Biochemist: The target is a DUF5655 domain-containing protein from Spirochaetales: MTLEHFFQDFPQSFSLFTAVEEALKALGPSTMKVTKSQIAYHYGKPFAYVWVPARYQRGITAPLVISIPLSYRDGTVRWKEVYQVRNHVIMHHKELWSSEDLAQTLLELLQTTYQALRKGRA

The starting binder is an antibody Fv, numbered sequentially along each chain: VH: QVQLVQSGAEVKKPGASVKVSCKASGYTFTYAFMHWVRQAPGQGLEWIGYIYPKYGIAYYNQKFKNRVTMTRDTSTSTAYMELSRLRSEDTAVYYCARKLVVLAKLSDALDIWGQGTTLTVSS VL: DIQMTQSPSSLSASVGDRVTITCKASQSVSTDGRNRLNWYQQKPGKAPKLLIYAASRLASGVPSRFSGSGSGTDFTLTISPVQAEDFATYYCQQMYWTPWTFGAGTKLELK

Modelled complex:
């Protein structure tokens, strides 16, 4: 599925996604996979997901959600929701209403988790 | 210096099409949105749509759906807007305008505008 | 669609005056205190020029006699003191939700 198809009904979400994409690309090399439900970023394994809550929820919703799989519960970012989805995988969901929601704490967390993946592949 | 330079005035008959160009200079064309906005004589501003040149992805105001196409040529840093099945009410000045893509505390705003292209649709 | 209502539609002022232009959105254009509301200036025969973004932040090169305020649905552009080059039409615009809509404009004329 293409980015164009994924965002065809969500122009405000696509507009915000371009800022999110730049933040994720700044971490280093990764593979982006676009599915019906989400955009997944991989470096060996998935480290970030981006999706559109308006696809699943009625009313006014955030243009995007970023979801980060961690092996622990993070307390440094103000998350909307945190769920354990399976053994050693805890999904952390943050609403993104604007590029300003890519706060320094979130960017630092992404950098830390990405570097751990990179070190694990050396 | 950042600059948007548009193609010249157009006179068209109802039912025809027009293609307006907008050449960008002074910044990285593929790292900003290009919006199109029109202004009928003596009237306010109306948003038509945008294109993101990096991917060629465009979105249109539903008012213009099926009549407008936005494209770009990254090798010449030029955006295009084509409006088809013209009517007399399409008579307006058509502007291109830039919106930057930036990570930090940024306005969602149209910071640089082209000089405008006058379209006259008359029989 | 979010409708943007400007008032007044026109006003007259002298150089040195303080003028206030209002813009009202049909629904909130704010999230977490962040306002998706812009102001543009347009002189006859010219393209619009960005004055203020995020309701209150001056664009590059805009004089400090321009200021913006407001949140939610109610926003204000203030010019104090008015200068000769400020006689123009002013537009507000929301960039909260598509379609991105403009107010009908406020024409500032020399008294």
């Amino acid at each position: 599925m293409t980015l164009e198809h994924f965002f065809q009904d969500f122009p405000q979400s696509f507009s915000l996604f371009t800022a999110v994409e730049e933040a994720l690309k700044a971490l280093g090399p990764s593979t982006m996979k676009v599915t019906k439900s989400q955009i997944a970023y991989h470096y060996g394994k998935p480290f970030a997901y981006v999706w559109v809550p308006a696809r699943y929820q009625r009313g006014i919703t955030a243009p995007l959600v970023i979801s980060i799989p961690l092996s622990y519960r993070d307390g440094t970012v103000r998350w909307k929701e945190v769920y354990q989805v399976r053994n050693h995988v805890i999904m952390h969901h943050k609403e993104l209403w604007s590029s300003e929601d890519l706060a320094q704490t979130l960017l630092e967390l992404l950098q830390t988790t990405y570097q751990a993946l990179r070190k694990g592949r050396a | 210096q950042v600059q948007l330079v548009q193609s010249g005035a157009e006179v068209k008959k109802p039912g025809a099409s027009v293609k307006v160009s907008c050449k960008a200079s002074g910044y990285t064309f593929t790292y900003a949105f290009m919006h199109w906005v029109r202004q009928a004589p003596g009237q306010g501003l109306e948003w038509i749509g945008y294109i993101y040149p990096k991917y060629g992805i465009a979105y249109y105001n539903q008012k213009f759906k099926n009549r407008v196409t936005m494209t770009r040529d990254t090798s010449t840093s030029t955006a295009y807007m084509e409006l088809s099945r013209l009517r007399s009410e399409d008579t307006a000045v058509y502007y291109c305008a830039r919106k930057l893509v930036v990570l930090a505390k940024l306005s969602d705003a149209l910071d640089i505008w082209g000089q405008g292209t006058t379209l006259t649709v008359s029989s | 669609d979010i409708q943007m209502t400007q008032s007044p539609s026109s006003l007259s002022a002298s150089v040195g005056d303080r003028v206030t232009i209002t813009c009202k959105a049909s629904q909130s254009v704010s999230t977490d205190g962040r306002n998706r509301l812009n102001w543009y200036q347009q002189k006859p025969g010219k393209a619009p020029k960005l004055l203020i973004y995020a309701a209150s932040r001056l664009a590059s090169g805009v004089p400090s006699r321009f200021s913006g305020s407001g949140s939610g649905t109610d926003f204000t552009l203030t010019i104090s003191p008015v200068q000769a080059e400020d006689f123009a039409t002013y537009y507000c615009q929301q960039m909260y939700w598509t379609p991105w809509t403009f107010g009908a404009g406020t024409k500032l004329e020399l008294k």

Where does it sit?

Structural biologist: On a largely helical site. VH covers the target's L3, E4 and the stretch from P11 to E22, while VL mainly meets target W97 to D101. All structures and effects here are computed predictions, so real binding may differ.

Biochemist: What's the predicted effect of VL T31I on binding?

Structural biologist: Negative. The threonine rests against target W97. With isoleucine there is no reliable pose, so contacts can't explain the drop.

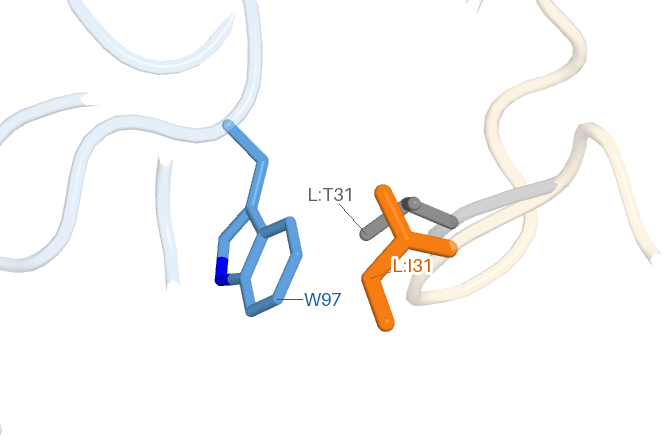
VL T31I beside target W97, with the old side chain gray, the new one orange and the target blue. Dashes in these pictures mark polar contacts in a single prediction; the discussion ignores those that don't recur across predictions.

Biochemist: Is VH Y59T expected to be enhancing, neutral or detrimental?

Structural biologist: Strongly detrimental. The tyrosine, in CDR-H2, lies against target P11. The variant can't be placed confidently, but threonine may be too short to replace that ring contact.

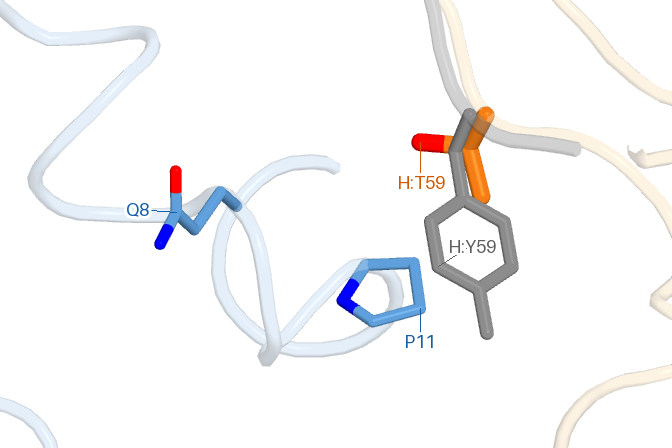
VH Y59T with target Q8 and P11.

Biochemist: Does VH L103V reduce predicted binding?

Structural biologist: No, it greatly increases it. In CDR-H3, leucine touches target A19, whereas valine meets E22, A23 and L102. VH A104 also gains a backbone hydrogen bond to target S99, suggesting that the smaller side chain lets the loop settle closer. This becomes the working design.

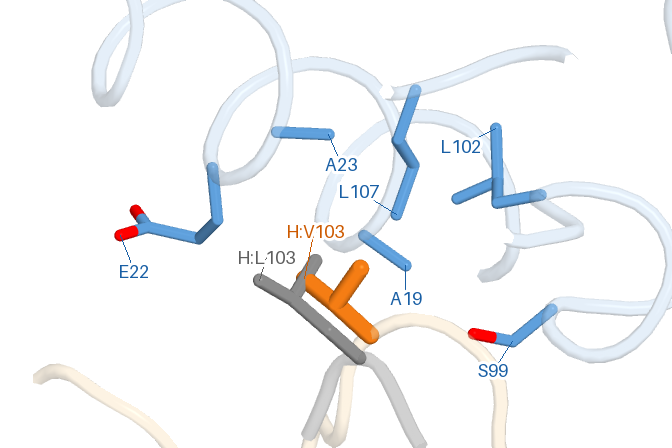
VH L103V with target A19, E22, A23, S99, L102 and L107.

Biochemist: Say we add VH K105N. Gain, loss or no real change?

Structural biologist: A large predicted loss. Either side chain only grazes the target, but the backbone bonds from VH V102 and A104 to target S99 disappear. Lysine may help indirectly, by supporting the loop's shape.

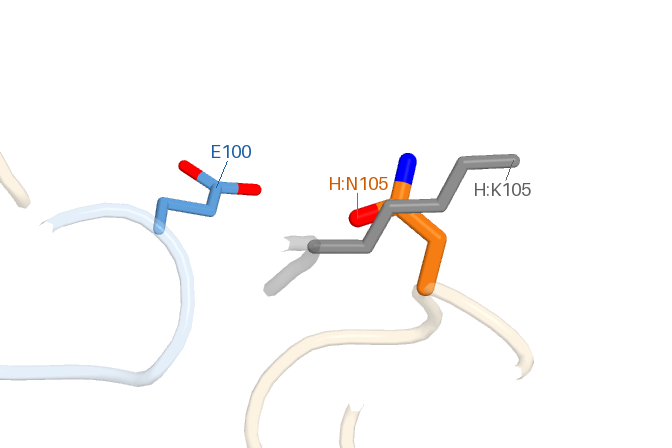
VH K105N with target E100.

Biochemist: What's the effect of VH A104L, briefly?

Structural biologist: Very negative, by prediction. Leucine reaches target A103 and L107 but gives up alanine's backbone bonds to S99. The added hydrophobic contact apparently doesn't repay that.

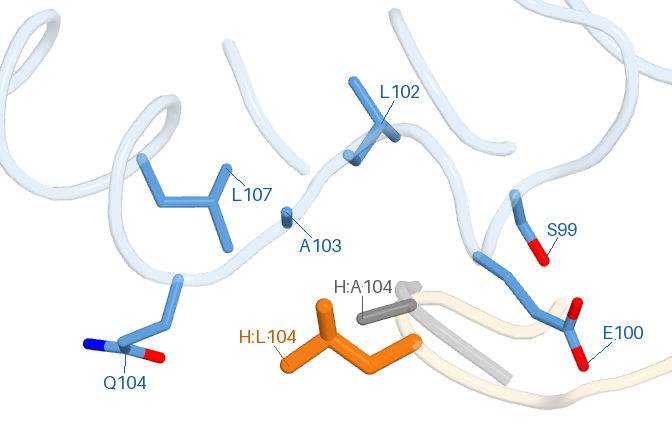
VH A104L with target S99, E100, L102, A103, Q104 and L107.

Biochemist: How would you classify VH Y52M with VL R34K?

Structural biologist: Highly detrimental to modelled affinity. The tyrosine contacts target F14 and T18, while the arginine hydrogen-bonds to S98 and forms salt bridges with E100 and D101. The new pose is uncertain, and neither mutation can be blamed alone.

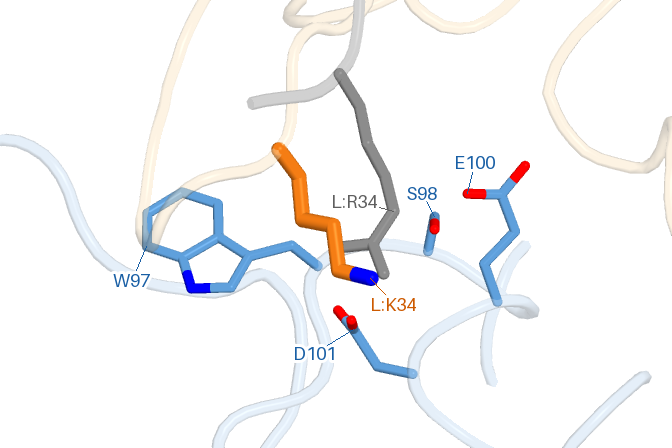
VL R34K with target W97, S98, E100 and D101.

Biochemist: Does VH Y55F with VL Y96A reduce binding?

Structural biologist: Yes, predicted binding falls sharply. Phenylalanine stays against target L3 and E21 and adds F14, but lacks the hydroxyl that bonds to E21. In VL, alanine replaces a glancing contact with a backbone bond to target Q12. The missing hydroxyl may matter, though the pair doesn't isolate it.

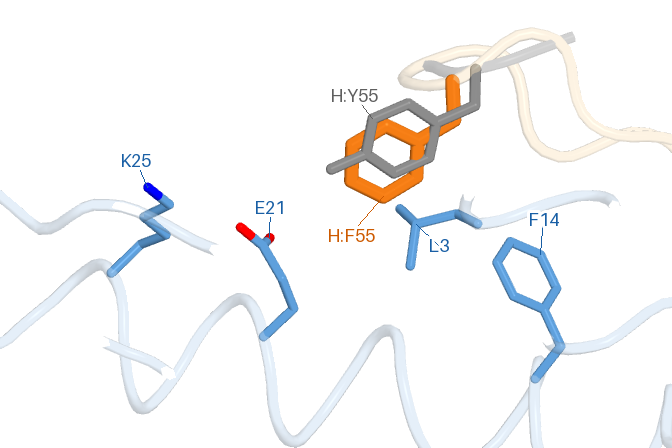
VH Y55F with target L3, F14, E21 and K25.

Biochemist: Suppose we introduce VH I57Y and VL W97S. Gain, loss or little change?

Structural biologist: A heavy computed loss. The isoleucine nestles against target L3, E4 and F14, and the tryptophan against Q12. No dependable pose emerges to show which replacement hurts.

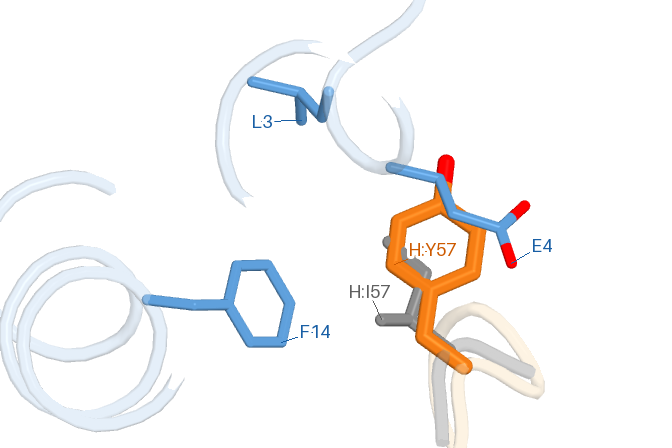
VH I57Y with target L3, E4 and F14.

Biochemist: In brief, what's the effect of VH Y50F with VH V101Y?

Structural biologist: Strongly negative in the prediction. Phenylalanine loses the bond to target P11's backbone and the contact with F14. The new tyrosine keeps valine's contacts with target T18 and A19 and bonds to A19's backbone, but the loop loses backbone bonds to S99. Either mutation could be responsible.

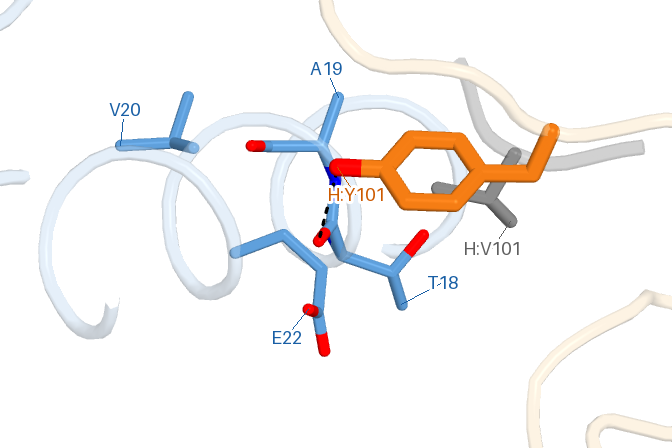
VH V101Y with target T18, A19, V20 and E22.

Biochemist: Classify VH Y59W: enhancing, neutral or detrimental?

Structural biologist: Severely detrimental, as modelled, with no trustworthy pose. Since smaller threonine and larger tryptophan both fare badly, tyrosine seems a particular fit beside target P11.

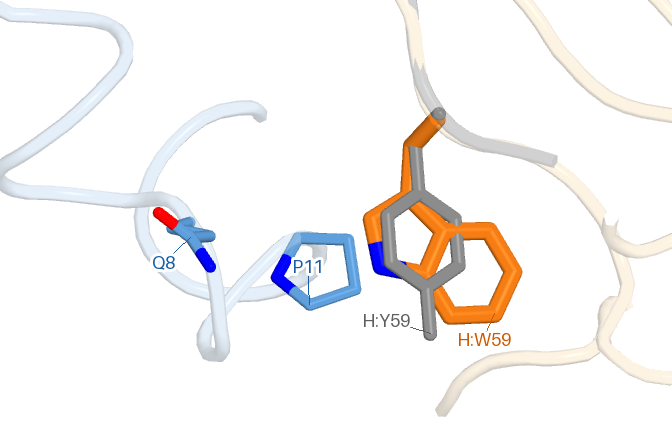
VH Y59W with target Q8 and P11.

Biochemist: Does VH A104G reduce expected binding?

Structural biologist: No, it increases it, and glycine joins the working design. Both residues make the same backbone bonds to target S99, so contacts don't explain the gain. Perhaps glycine adopts that geometry with less strain.

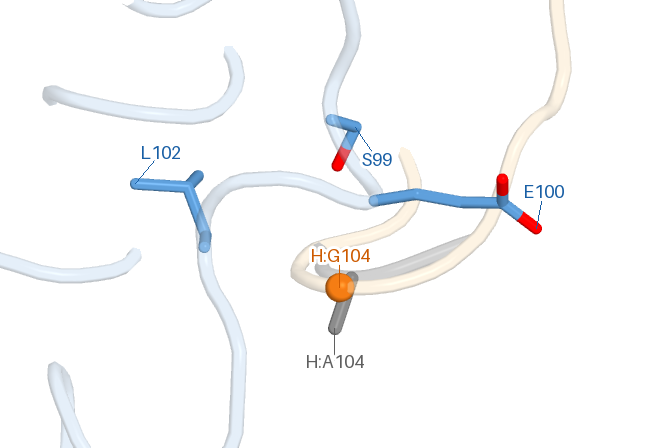
VH A104G with target S99, E100 and L102.

Biochemist: Say we combine VH Y52L and VH K54R. Gain, loss or neither?

Structural biologist: A large predicted loss. In the working design, the tyrosine covers target F14 and T18, and the lysine pairs with E21 and E22. Arginine retains the charge, but without a credible pose the cause stays open.

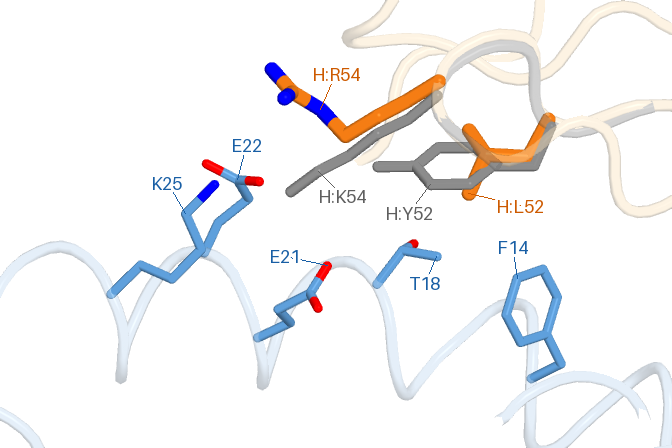
VH Y52L and K54R, laid onto the earlier design's pose, with target F14, T18, E21, E22 and K25.

Biochemist: What's the effect of VH Y52G with VH G104T?

Structural biologist: Very negative for computed binding, and the placement is uncertain. One mutation removes the ring from target F14 and T18, and the other puts a branched side chain where the backbone meets S99. Both are plausible causes.

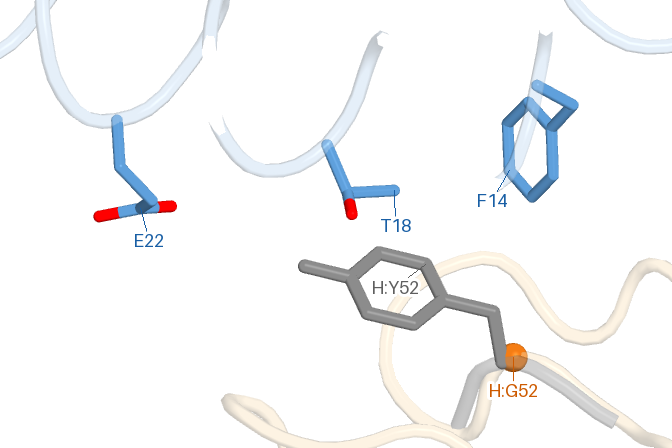
VH Y52G, laid onto the earlier design's pose, with target F14, T18 and E22.

Biochemist: How do you classify VL R36W with VL W97K?

Structural biologist: Enhancing, by prediction, and both enter the working design. In CDR-L1, arginine's hydrogen bond to the backbone of target W97 gives way to a tryptophan lying against target W97 and S98. In CDR-L3, lysine only brushes target Q12, where the old tryptophan packed, while the backbone of VL Y96 gains a bond to that glutamine. VH Y59 loses its contacts with target F7 and Q8. The new aromatic packing may outweigh those losses, but neither mutation can take the credit alone.

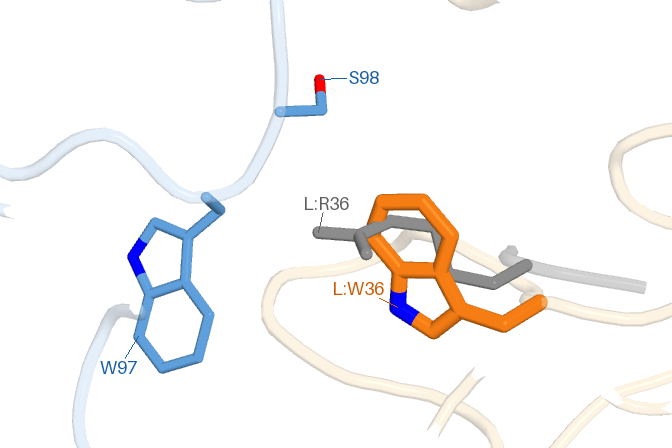
VL R36W with target W97 and S98.

Biochemist: Does VH G104E reduce binding?

Structural biologist: Yes, predicted binding drops steeply. There is no reliable pose, but glutamate could crowd the spot where glycine's backbone bonds to target S99, and nearby target E100 might repel it.

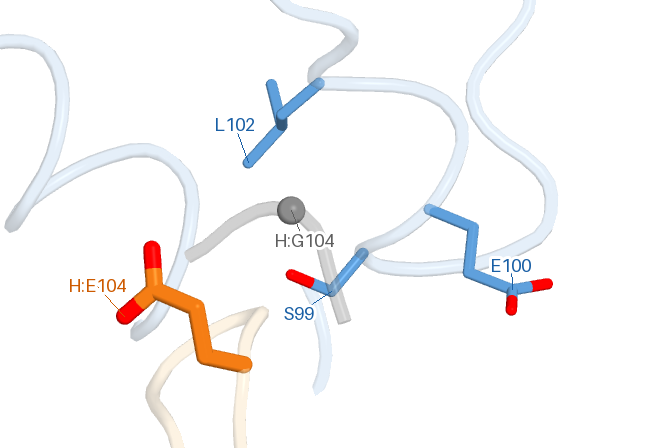
VH G104E, laid onto the earlier design's pose, with target S99, E100 and L102.

Biochemist: Say we engineer in VL T31I and VL D32K. Gain, loss or no real change?

Structural biologist: No real change in modelled binding, so the working design stays as it is. Isoleucine keeps threonine's contacts with target I60 and W97. Lysine, like aspartate, rests on target W97, and it removes a like-charge pairing with target D101, but VL Y96 loses its bond to target Q12. Charge relief might offset a cost of isoleucine, which hurts on its own in the starting design, though the backgrounds differ.

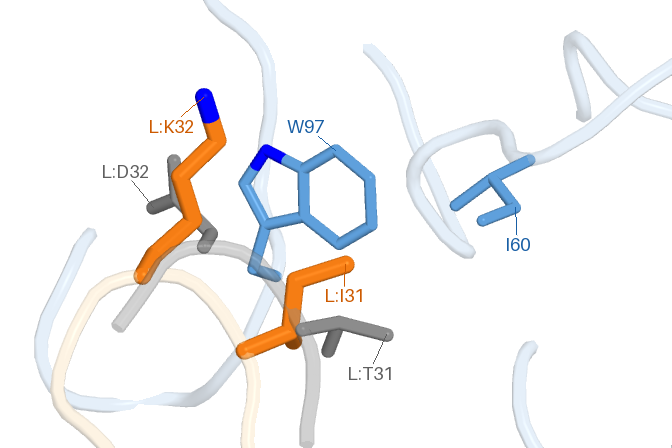
VL T31I and D32K with target I60 and W97.

Biochemist: Which design comes out best overall?

Structural biologist: The one carrying VH L103V, VH A104G, VL R36W and VL W97K. It is predicted to bind far better than the start, with a confidently modelled interface: VH: QVQLVQSGAEVKKPGASVKVSCKASGYTFTYAFMHWVRQAPGQGLEWIGYIYPKYGIAYYNQKFKNRVTMTRDTSTSTAYMELSRLRSEDTAVYYCARKLVVVGKLSDALDIWGQGTTLTVSS VL: DIQMTQSPSSLSASVGDRVTITCKASQSVSTDGRNWLNWYQQKPGKAPKLLIYAASRLASGVPSRFSGSGSGTDFTLTISPVQAEDFATYYCQQMYKTPWTFGAGTKLELK

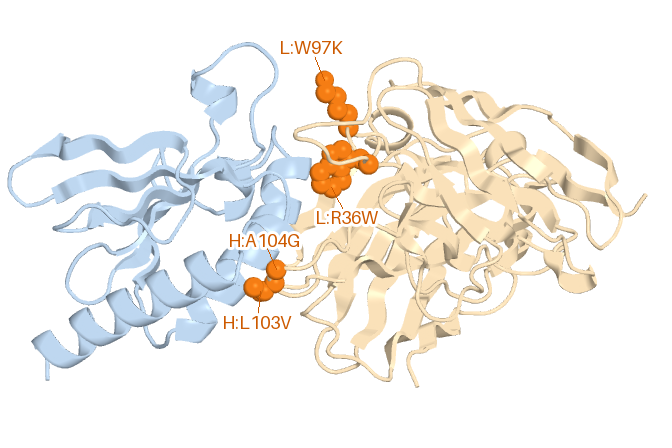
The whole final complex, with the target pale blue, the binder pale orange and the side chains that differ from the start as orange spheres.

Biochemist: So what does this target want from a binder?

Structural biologist: The predictions favor aromatic cover over target P11, F14 and T18, supplied by VH F33, Y50, Y52 and Y59. Beside these, VH I57 packs against target L3 and F14, while the hydroxyl of VH Y55 and the positive charge of VH K54 meet the acidic patch at target E21 and E22. Of those positions, only VH 59 is varied alone, so the case for its tyrosine is the clearest.

In CDR-H3, they favor a compact valine at VH 103, glycine at 104 and lysine at 105, with the loop's backbone bonded to target S99. In VL, they favor W36 together with K97, alongside R34 and R57 facing target D101 and E100. They argue against side chains larger than alanine at VH 104, against replacing the CDR-H2 tyrosines, and against extra packing that costs the backbone bonds to target S99.